# Substitutions in a minibinder designed against an FtsK gamma domain-containing protein

Target, an FtsK gamma domain-containing protein from Flavobacterium, possibly one domain of it: MKIKEIVVNATLETTIGTVNNEDLINLILSLKGKDSIRGSRLQVEFKKGYHWAFKVLDCLERNSIISAPDKYGDRKILVDDAFFDYDFLIIPVLN

Starting design, a 70-residue minibinder: EINFEGETFTLEEFRNLVEDNYESFKELKKEEDDDEDVDEEAISNFLAKNHPDALDFYKTLQELLKEAEQ

The predicted pose of the binder on its target:
């Protein structure tokens, strides 16, 4: 059994923007086959705002799935194809 | 077509981006601010005071959309 724990800040469910577990898992799976992502494209795809995109990208970065942004806001995808064969388990942690 | 952050967006995509951010900022103000005013001036003042990076982002979107619609 292959399980990958994705740690999220439990306060992500603020009024700024909340990502439910299914949406986060689907977003992670959508990265397969891509080299990079950007916040504005995520906002368009998910019909969400600036703060939601910032929180999601921060979560992915803290879990070592994507890089820090370059000068254009582009973030490299750091995981290989084998990563996407895991079953993802979302672990909320209190701050 | 509009170029933003190194990506190309359709006019419709960019209109949606502006609209979705405006709605998101209205919700943010309702949660953080005692003032019930949510017109565009009130939201801009709120963002300028509390989230200046978000205001800069939003103003950039508005300028690009305005230029594209001319």
């Amino acid at each position: 059994m292959k399980i990958k724990e994705i740690v999220v800040n439990a306060t992500l469910e603020t009024t700024i923007g909340t990502v439910n577990n299914e949406d986060l898992i689907n977003l992670i799976l959508s990265l397969k086959g891509k080299d990079s992502i950007r916040g504005s494209r995520l906002q368009v795809e998910f019909k969400k705002g600036y703060h939601w995109a910032f929180k999601v990208l921060d979560c992915l970065e803290r879990n070592s799935i994507i890089s820090a942004p370059d000068k254009y806001g582009d973030r490299k995808i750091l995981v290989d194809d084998a990563f996407f064969d895991y079953d993802f388990l979302i672990i909320p942690v209190l701050n | 077509e509009i170029n933003f952050e190194g990506e190309t967006f359709t006019l419709e995509e960019f209109r949606n981006l502006v609209e979705d951010n405006y709605e998101s900022f209205k919700e943010l103000k309702k949660e953080e601010d005692d003032d019930e005013d949510v017109d565009e001036e009130a939201i801009s003042n709120f963002l300028a005071k509390n989230h200046p990076d978000a205001l800069d982002f939003y103003k950039t979107l508005q300028e690009l959309l305005k230029e594209a619609e001319q």

The site on the target comprised helical residues S40, R41, Q43, V44, Y50 and H51, and loop residues T15, I16, R38, K47, K48, G49 and Y72. All structures and outcomes here were computed, and none was measured in an experiment.

In the starting model, the binder's first two strands and their connecting loop lay against target R38, S40, R41 and V44. Binder helix 1 ran from target R41 past Q43 and K47 to Y50 and H51, and helix 3 also met Y50. Each step was built on and compared with the baseline, the best design up to that point.

## Step 1: N21Y

N21Y came out behind in the prediction. Binder N21, in helix 1, had hydrogen-bonded to target Q43 and the backbone of Y50 while resting against G49. With tyrosine, the binder could not be placed reliably. A small amide can donate and accept hydrogen bonds at close range, an arrangement that the long aromatic ring probably could not reproduce.

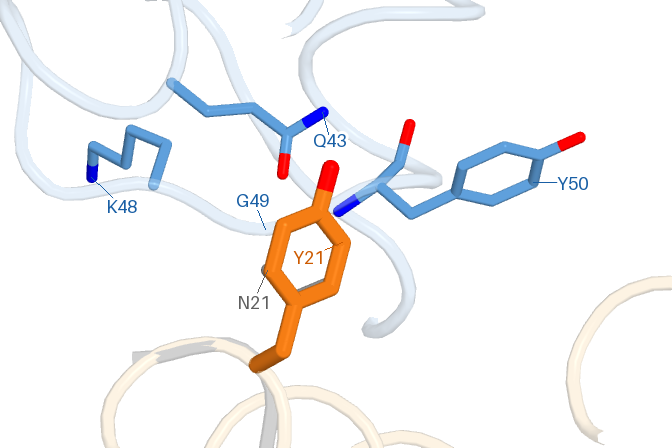
N21Y overlaid on the baseline pose near target Q43, K48, G49 and Y50, with the old side chain gray, the new one orange and target residues blue. Each close-up shows one of several predicted models, with close polar atoms joined by dashes; only those that persist from model to model count as bonds in the text.

## Step 2: F25E

The prediction put F25E behind the baseline. Binder F25, in helix 1, had lain against target Y50, and the variant had no dependable binding mode. Glutamate likely made a poor substitute because it offers little nonpolar surface and is costly to bury beside an aromatic ring.

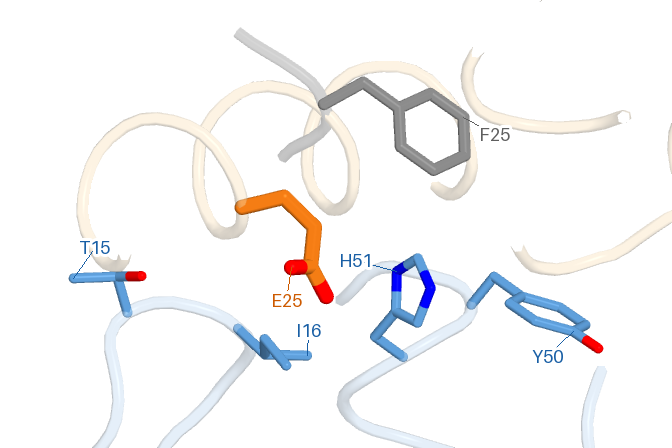
F25E superimposed on the baseline pose, with target T15, I16, Y50 and H51.

## Step 3: F4S/E7M/F25M/F57R

This combination came out behind, and its placement was uncertain. On the binder's strands, F4 had covered target S40 and E7 had formed a salt bridge with R41. Binder F25 and F57, the latter in helix 3, had both met target Y50. Three aromatic rings and an acid went together, so no single loss could be blamed.

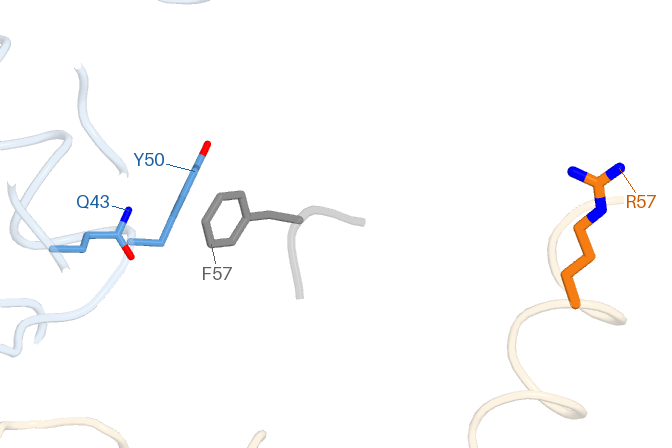
F57R laid onto the baseline pose beside target Q43 and Y50.

## Step 4: S24L

With S24L, the design fell behind in the prediction. Binder S24, in helix 1, had only grazed target G49, yet leucine left the complex without a trustworthy model. There may be too little room here for a bulky side chain.

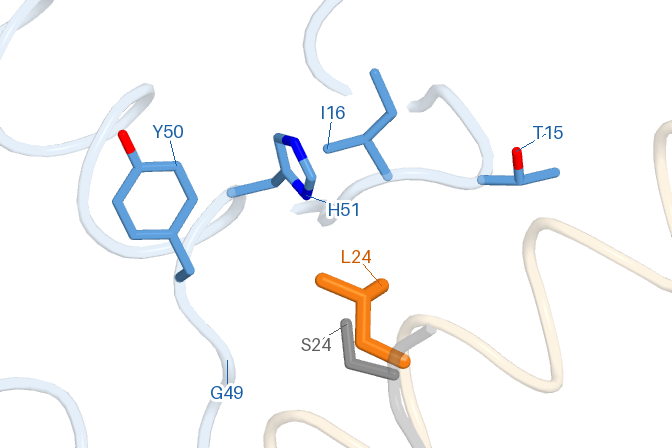
S24L overlaid on the baseline pose among target T15, I16, G49, Y50 and H51.

## Step 5: D20I

D20I came out ahead in the prediction and became the baseline. Binder D20, in helix 1, had touched target K47 without forming a salt bridge, whereas isoleucine lay against both K47 and K48. Lysine has a long hydrocarbon stem, which plausibly suited a nonpolar neighbor.

Elsewhere, binder G6 gained a backbone hydrogen bond to target R38, E7 settled against R41, and binder H51 hydrogen-bonded to target H51. Binder F9 and E13 lost touch with target V44.

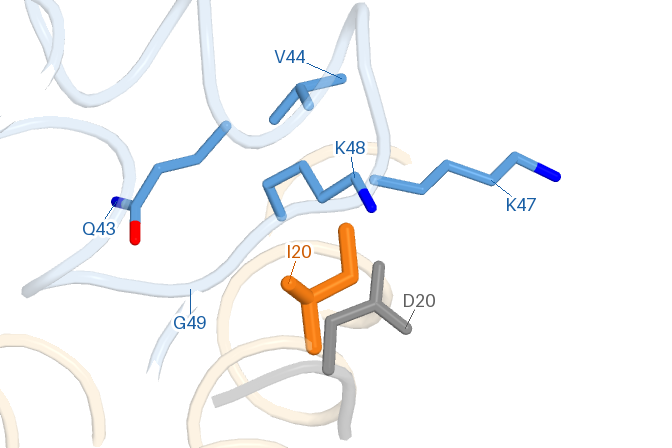
D20I beside target Q43, V44, K47, K48 and G49.

## Step 6: F9H/L28N

The pair F9H/L28N came out far behind. In the baseline, binder F9 in strand 2 had covered target S40 and R41, and L28 in helix 1 had met target I16. No reliable pose emerged for the variant. Making both nonpolar contacts more polar probably hurt, though their shares could not be separated.

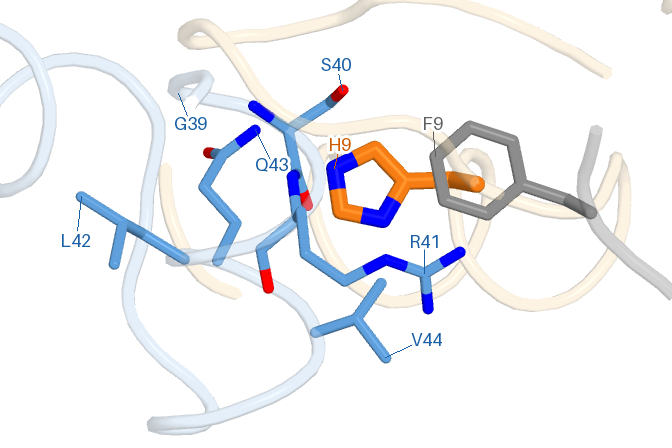
F9H superimposed on the baseline pose, with target G39, S40, R41, L42, Q43 and V44.

## Step 7: L17N

In the prediction, L17N finished behind the baseline. Binder L17, in helix 1, had spanned target S40, Q43 and V44. Asparagine kept V44 and hydrogen-bonded to Q43 but no longer reached S40. Binder F9 regained target V44, while the G6 bond to target R38 and the E13 salt bridge to target R41 disappeared. The new hydrogen bond apparently did not repay the loss of leucine's nonpolar coverage.

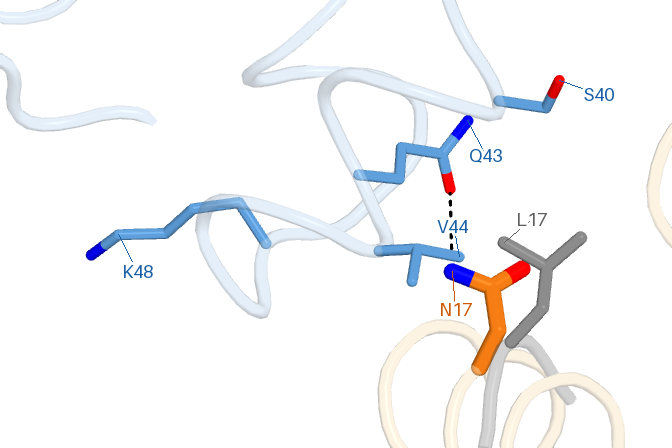
L17N with target S40, Q43, V44 and K48.

## Step 8: E7D/F9I

E7D/F9I, both in strand 2, came out behind. Binder D7 kept the salt bridge to target R41 but lacked the additional side-chain contact of E7. Binder I9 only brushed R41, where phenylalanine had covered both S40 and R41, although E13 regained target V44. Thinner coverage of R41 was a plausible cause, and either substitution could have contributed.

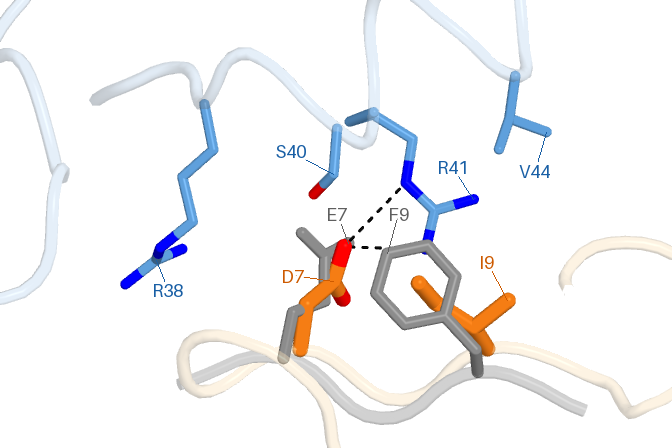
E7D and F9I near target R38, S40, R41 and V44.

## Step 9: E31D

The prediction left E31D about level, so it was not kept. Binder E31, in helix 1, had touched target T15, while the shorter aspartate made no lasting contact. The binder G6 backbone bond to target R38 also went. Neither interaction seemed to matter much.

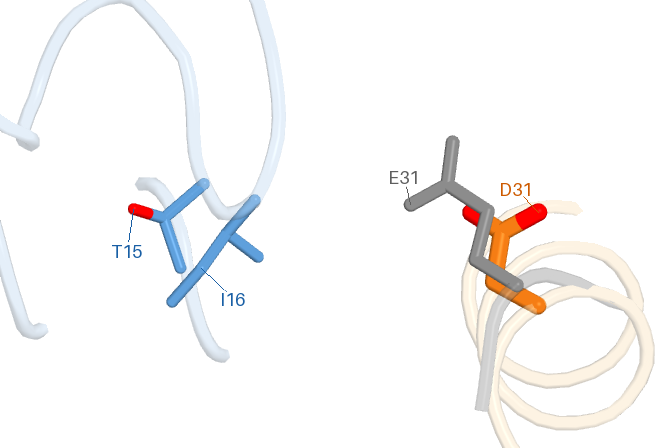
E31D near target T15 and I16.

## Step 10: S24M/H51I

Together, S24M and H51I came out far behind, with no well-defined docking position. Binder S24 had lightly touched target I16 and G49, and binder H51, in a loop, had leaned on and hydrogen-bonded to target H51. Methionine may have crowded position 24, as suspected for leucine, but isoleucine also removed a side chain capable of hydrogen bonding.

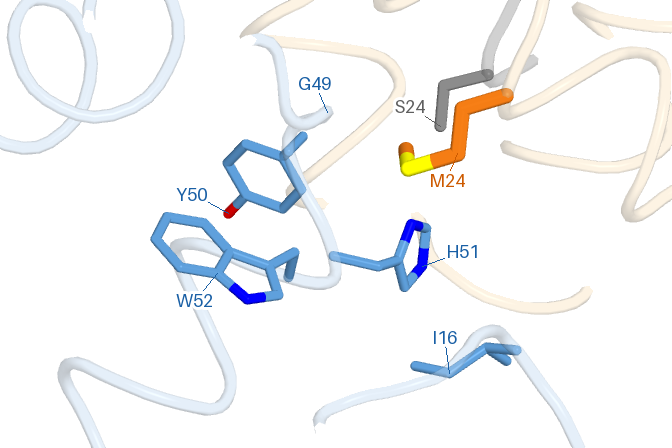
S24M with target I16, G49, Y50, H51 and W52.

## Step 11: I20V

I20V came out roughly even, and the baseline retained isoleucine. Binder V20 still met target K47 and K48, though the G6 backbone bond to target R38 was lost. The smaller branched side chain appeared sufficient for the lysine stems.

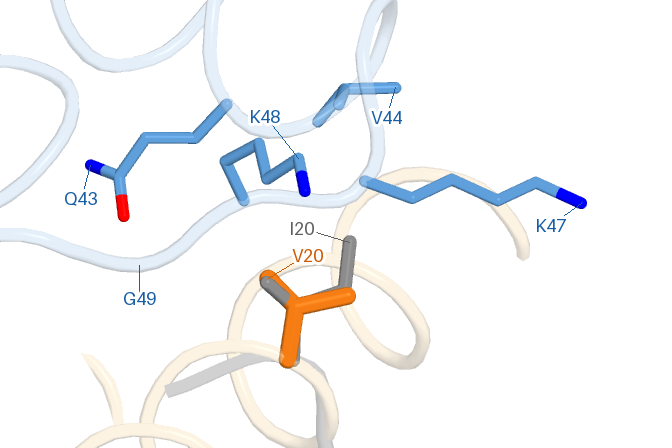
I20V beside target Q43, V44, K47, K48 and G49.

## Step 12: E5R/I20L/N21Y/D53Y

These substitutions put the design far behind in the prediction, and its pose was unresolved. Binder E5, in the loop between the strands, had hydrogen-bonded to target R38 and S40. Binder I20 had met the target lysines, N21 had bonded to target Q43 and Y50, and D53 in helix 3 had skimmed Y50. N21Y had already been unfavorable alone, so this result said little about the other three.

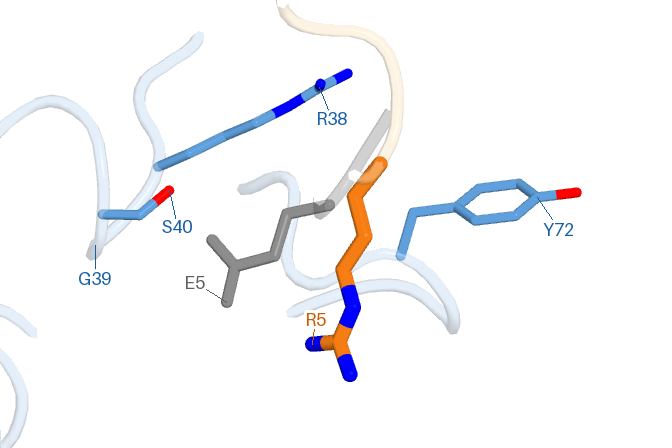
E5R overlaid on the baseline pose near target R38, G39, S40 and Y72.

## Step 13: E5K/N16L

E5K/N16L came out ahead, and both were carried forward. Binder K5 kept the backbone hydrogen bond to target R38 and exchanged glutamate's bonds to S40 for contact with Y72, a ring against which a long lysine can lie. In helix 1, binder N16 had made no consistent contact, and leucine just reached target V44 and K47.

Binder F4 gained a backbone bond to target R38, and F57 reached target S40. Lost were the G6 bond to R38, the F9 contact with S40 and the N21 bond to the Y50 backbone. This step alone could not divide the credit.

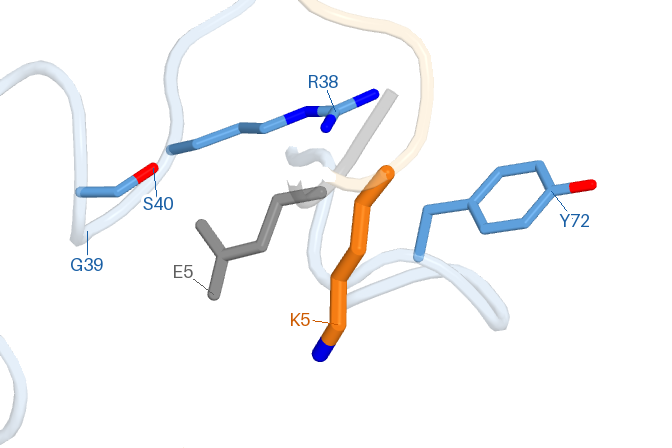
E5K with target R38, G39, S40 and Y72.

## Step 14: E1S

The prediction placed E1S ahead, making it the new baseline. Neither residue at the binder's N-terminus engaged the target steadily, and the F4 bond to target R38 and the F57 contact with target S40 were lost. The contacts did not explain the gain.

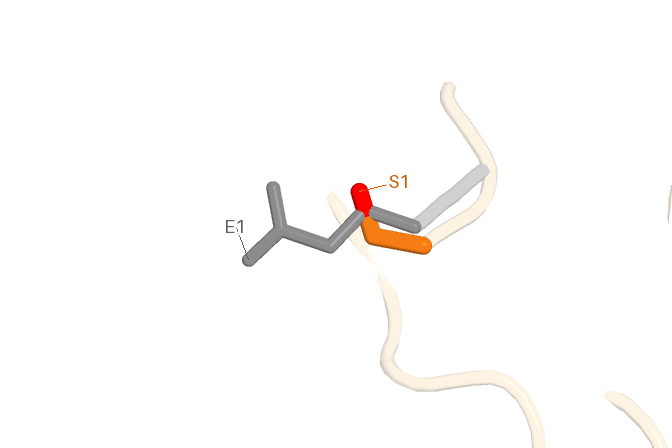
E1S, with no target residue close enough to be drawn.

## Step 15: L17Q

L17Q came out far behind. Binder Q17 touched target S40 and hydrogen-bonded to Q43 but gave up leucine's contact with V44. Binder F4, K5 and F9 also lost their contacts with target S40, Y72 and R41, respectively. As with asparagine, an amide seemed a poor replacement for leucine, which may help seat the neighboring strands.

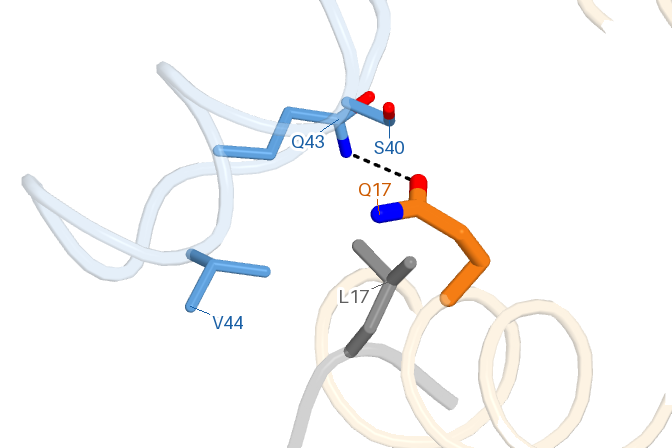
L17Q with target S40, Q43 and V44.

## Step 16: K5E

Reverting with K5E left the design behind in the prediction. Binder E5 kept the backbone bond to target R38 and recovered a hydrogen bond to S40, as did F9 its contact with S40, but the Y72 contact vanished. This isolated a preference for lysine over glutamate, perhaps owing to Y72, even with the positive R38 nearby.

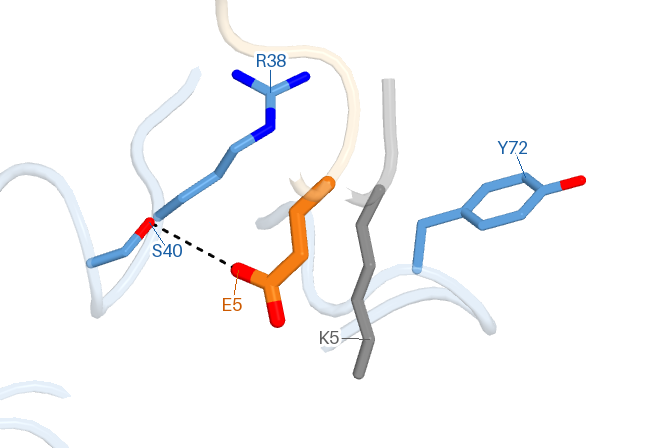
K5E near target R38, S40 and Y72.

## Step 17: E7D/D33E

E7D/D33E came out about level and was not adopted. Binder D7 preserved the salt bridge with target R41 and also touched R38, while loop position 33 made no steady contact with either side chain. Both acids seemed able to serve at position 7, which pointed toward F9I as the likelier liability in step 8.

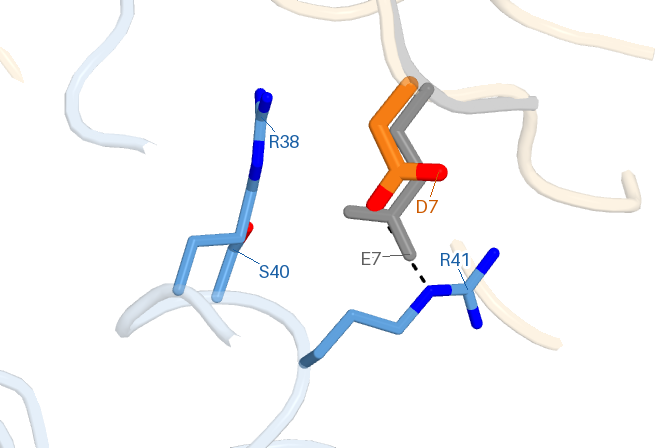
E7D with target R38, S40 and R41.

## Step 18: N3E/E7D/F9M/L55G

This set came out ahead in the prediction and became the baseline. Binder D7 kept the salt bridge to target R41, and M9 lay against R41 as phenylalanine had. Flexible, unbranched methionine may follow the arginine stem more easily than isoleucine.

Binder positions 3, in strand 1, and 55, in helix 3, had no stable target contact before or after. Binder F4 regained its backbone bond to target R38, while F25 lost a contact with target H51 and D53 a hydrogen bond to Y50. The gain could not be assigned to any one substitution.

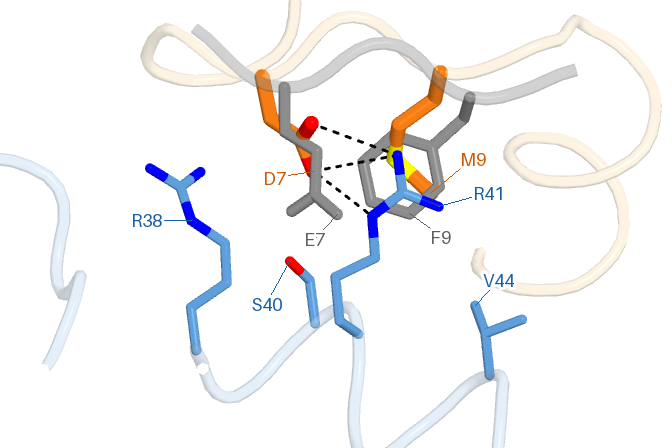
E7D and F9M beside target R38, S40, R41 and V44.

## Step 19: E31L/Q62L

With E31L/Q62L, the prediction was essentially unchanged, and the baseline stood. Binder position 31 traded a faint contact with target T15 for a faint one with I16. Position 62, in helix 3, did not engage the target in either form. The added nonpolar surface presumably had little to rest against.

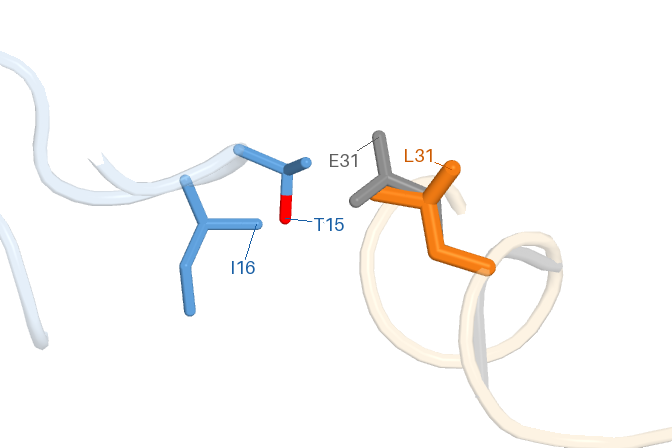
E31L near target T15 and I16.

## The final design

The best design was the baseline from step 18: SIEFKGDTMTLEEFRLLVEINYESFKELKKEEDDDEDVDEEAISNFLAKNHPDAGDFYKTLQELLKEAEQ

It carried E1S/N3E/E5K/E7D/F9M/N16L/D20I/L55G and came out far ahead of the start in the prediction, with a confidently modelled interface.

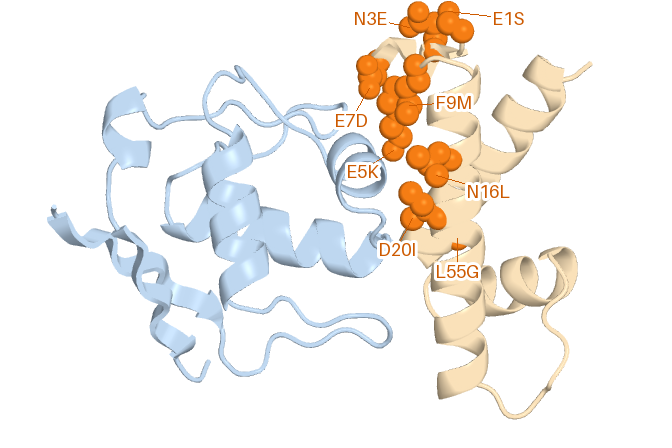
The final complex, with the target pale blue, the binder pale orange and side chains that differ from the start as orange spheres.

## What the predictions favor for this target

At target R38 and R41, the predictions favored backbone hydrogen bonds from binder F4, K5 and T8, together with acids at positions 7 and 13 to pair with R41. Glutamate or aspartate served at 7, and phenylalanine or methionine at 9 covered the arginine. Lysine was preferred to glutamate at 5, although its Y72 contact did not persist in the final model.

Along helix 1, they favored leucine at binder position 17 over target S40, Q43 and V44, and isoleucine or valine at 20 against target K47 and K48. Binder N21 supplied a compact hydrogen-bonding partner for target Q43. Target Y50 was met by the nonpolar binder residues F25, A54 and F57, and target H51 by binder H51, though of these only F25 was changed alone.

The predictions argued against amides at binder position 17, tyrosine at 21, bulk at 24 and glutamate at 25. An extra hydrogen bond did not make up for lost nonpolar contact at position 17, and the changes tried at peripheral positions 31, 33 and 62 made little difference.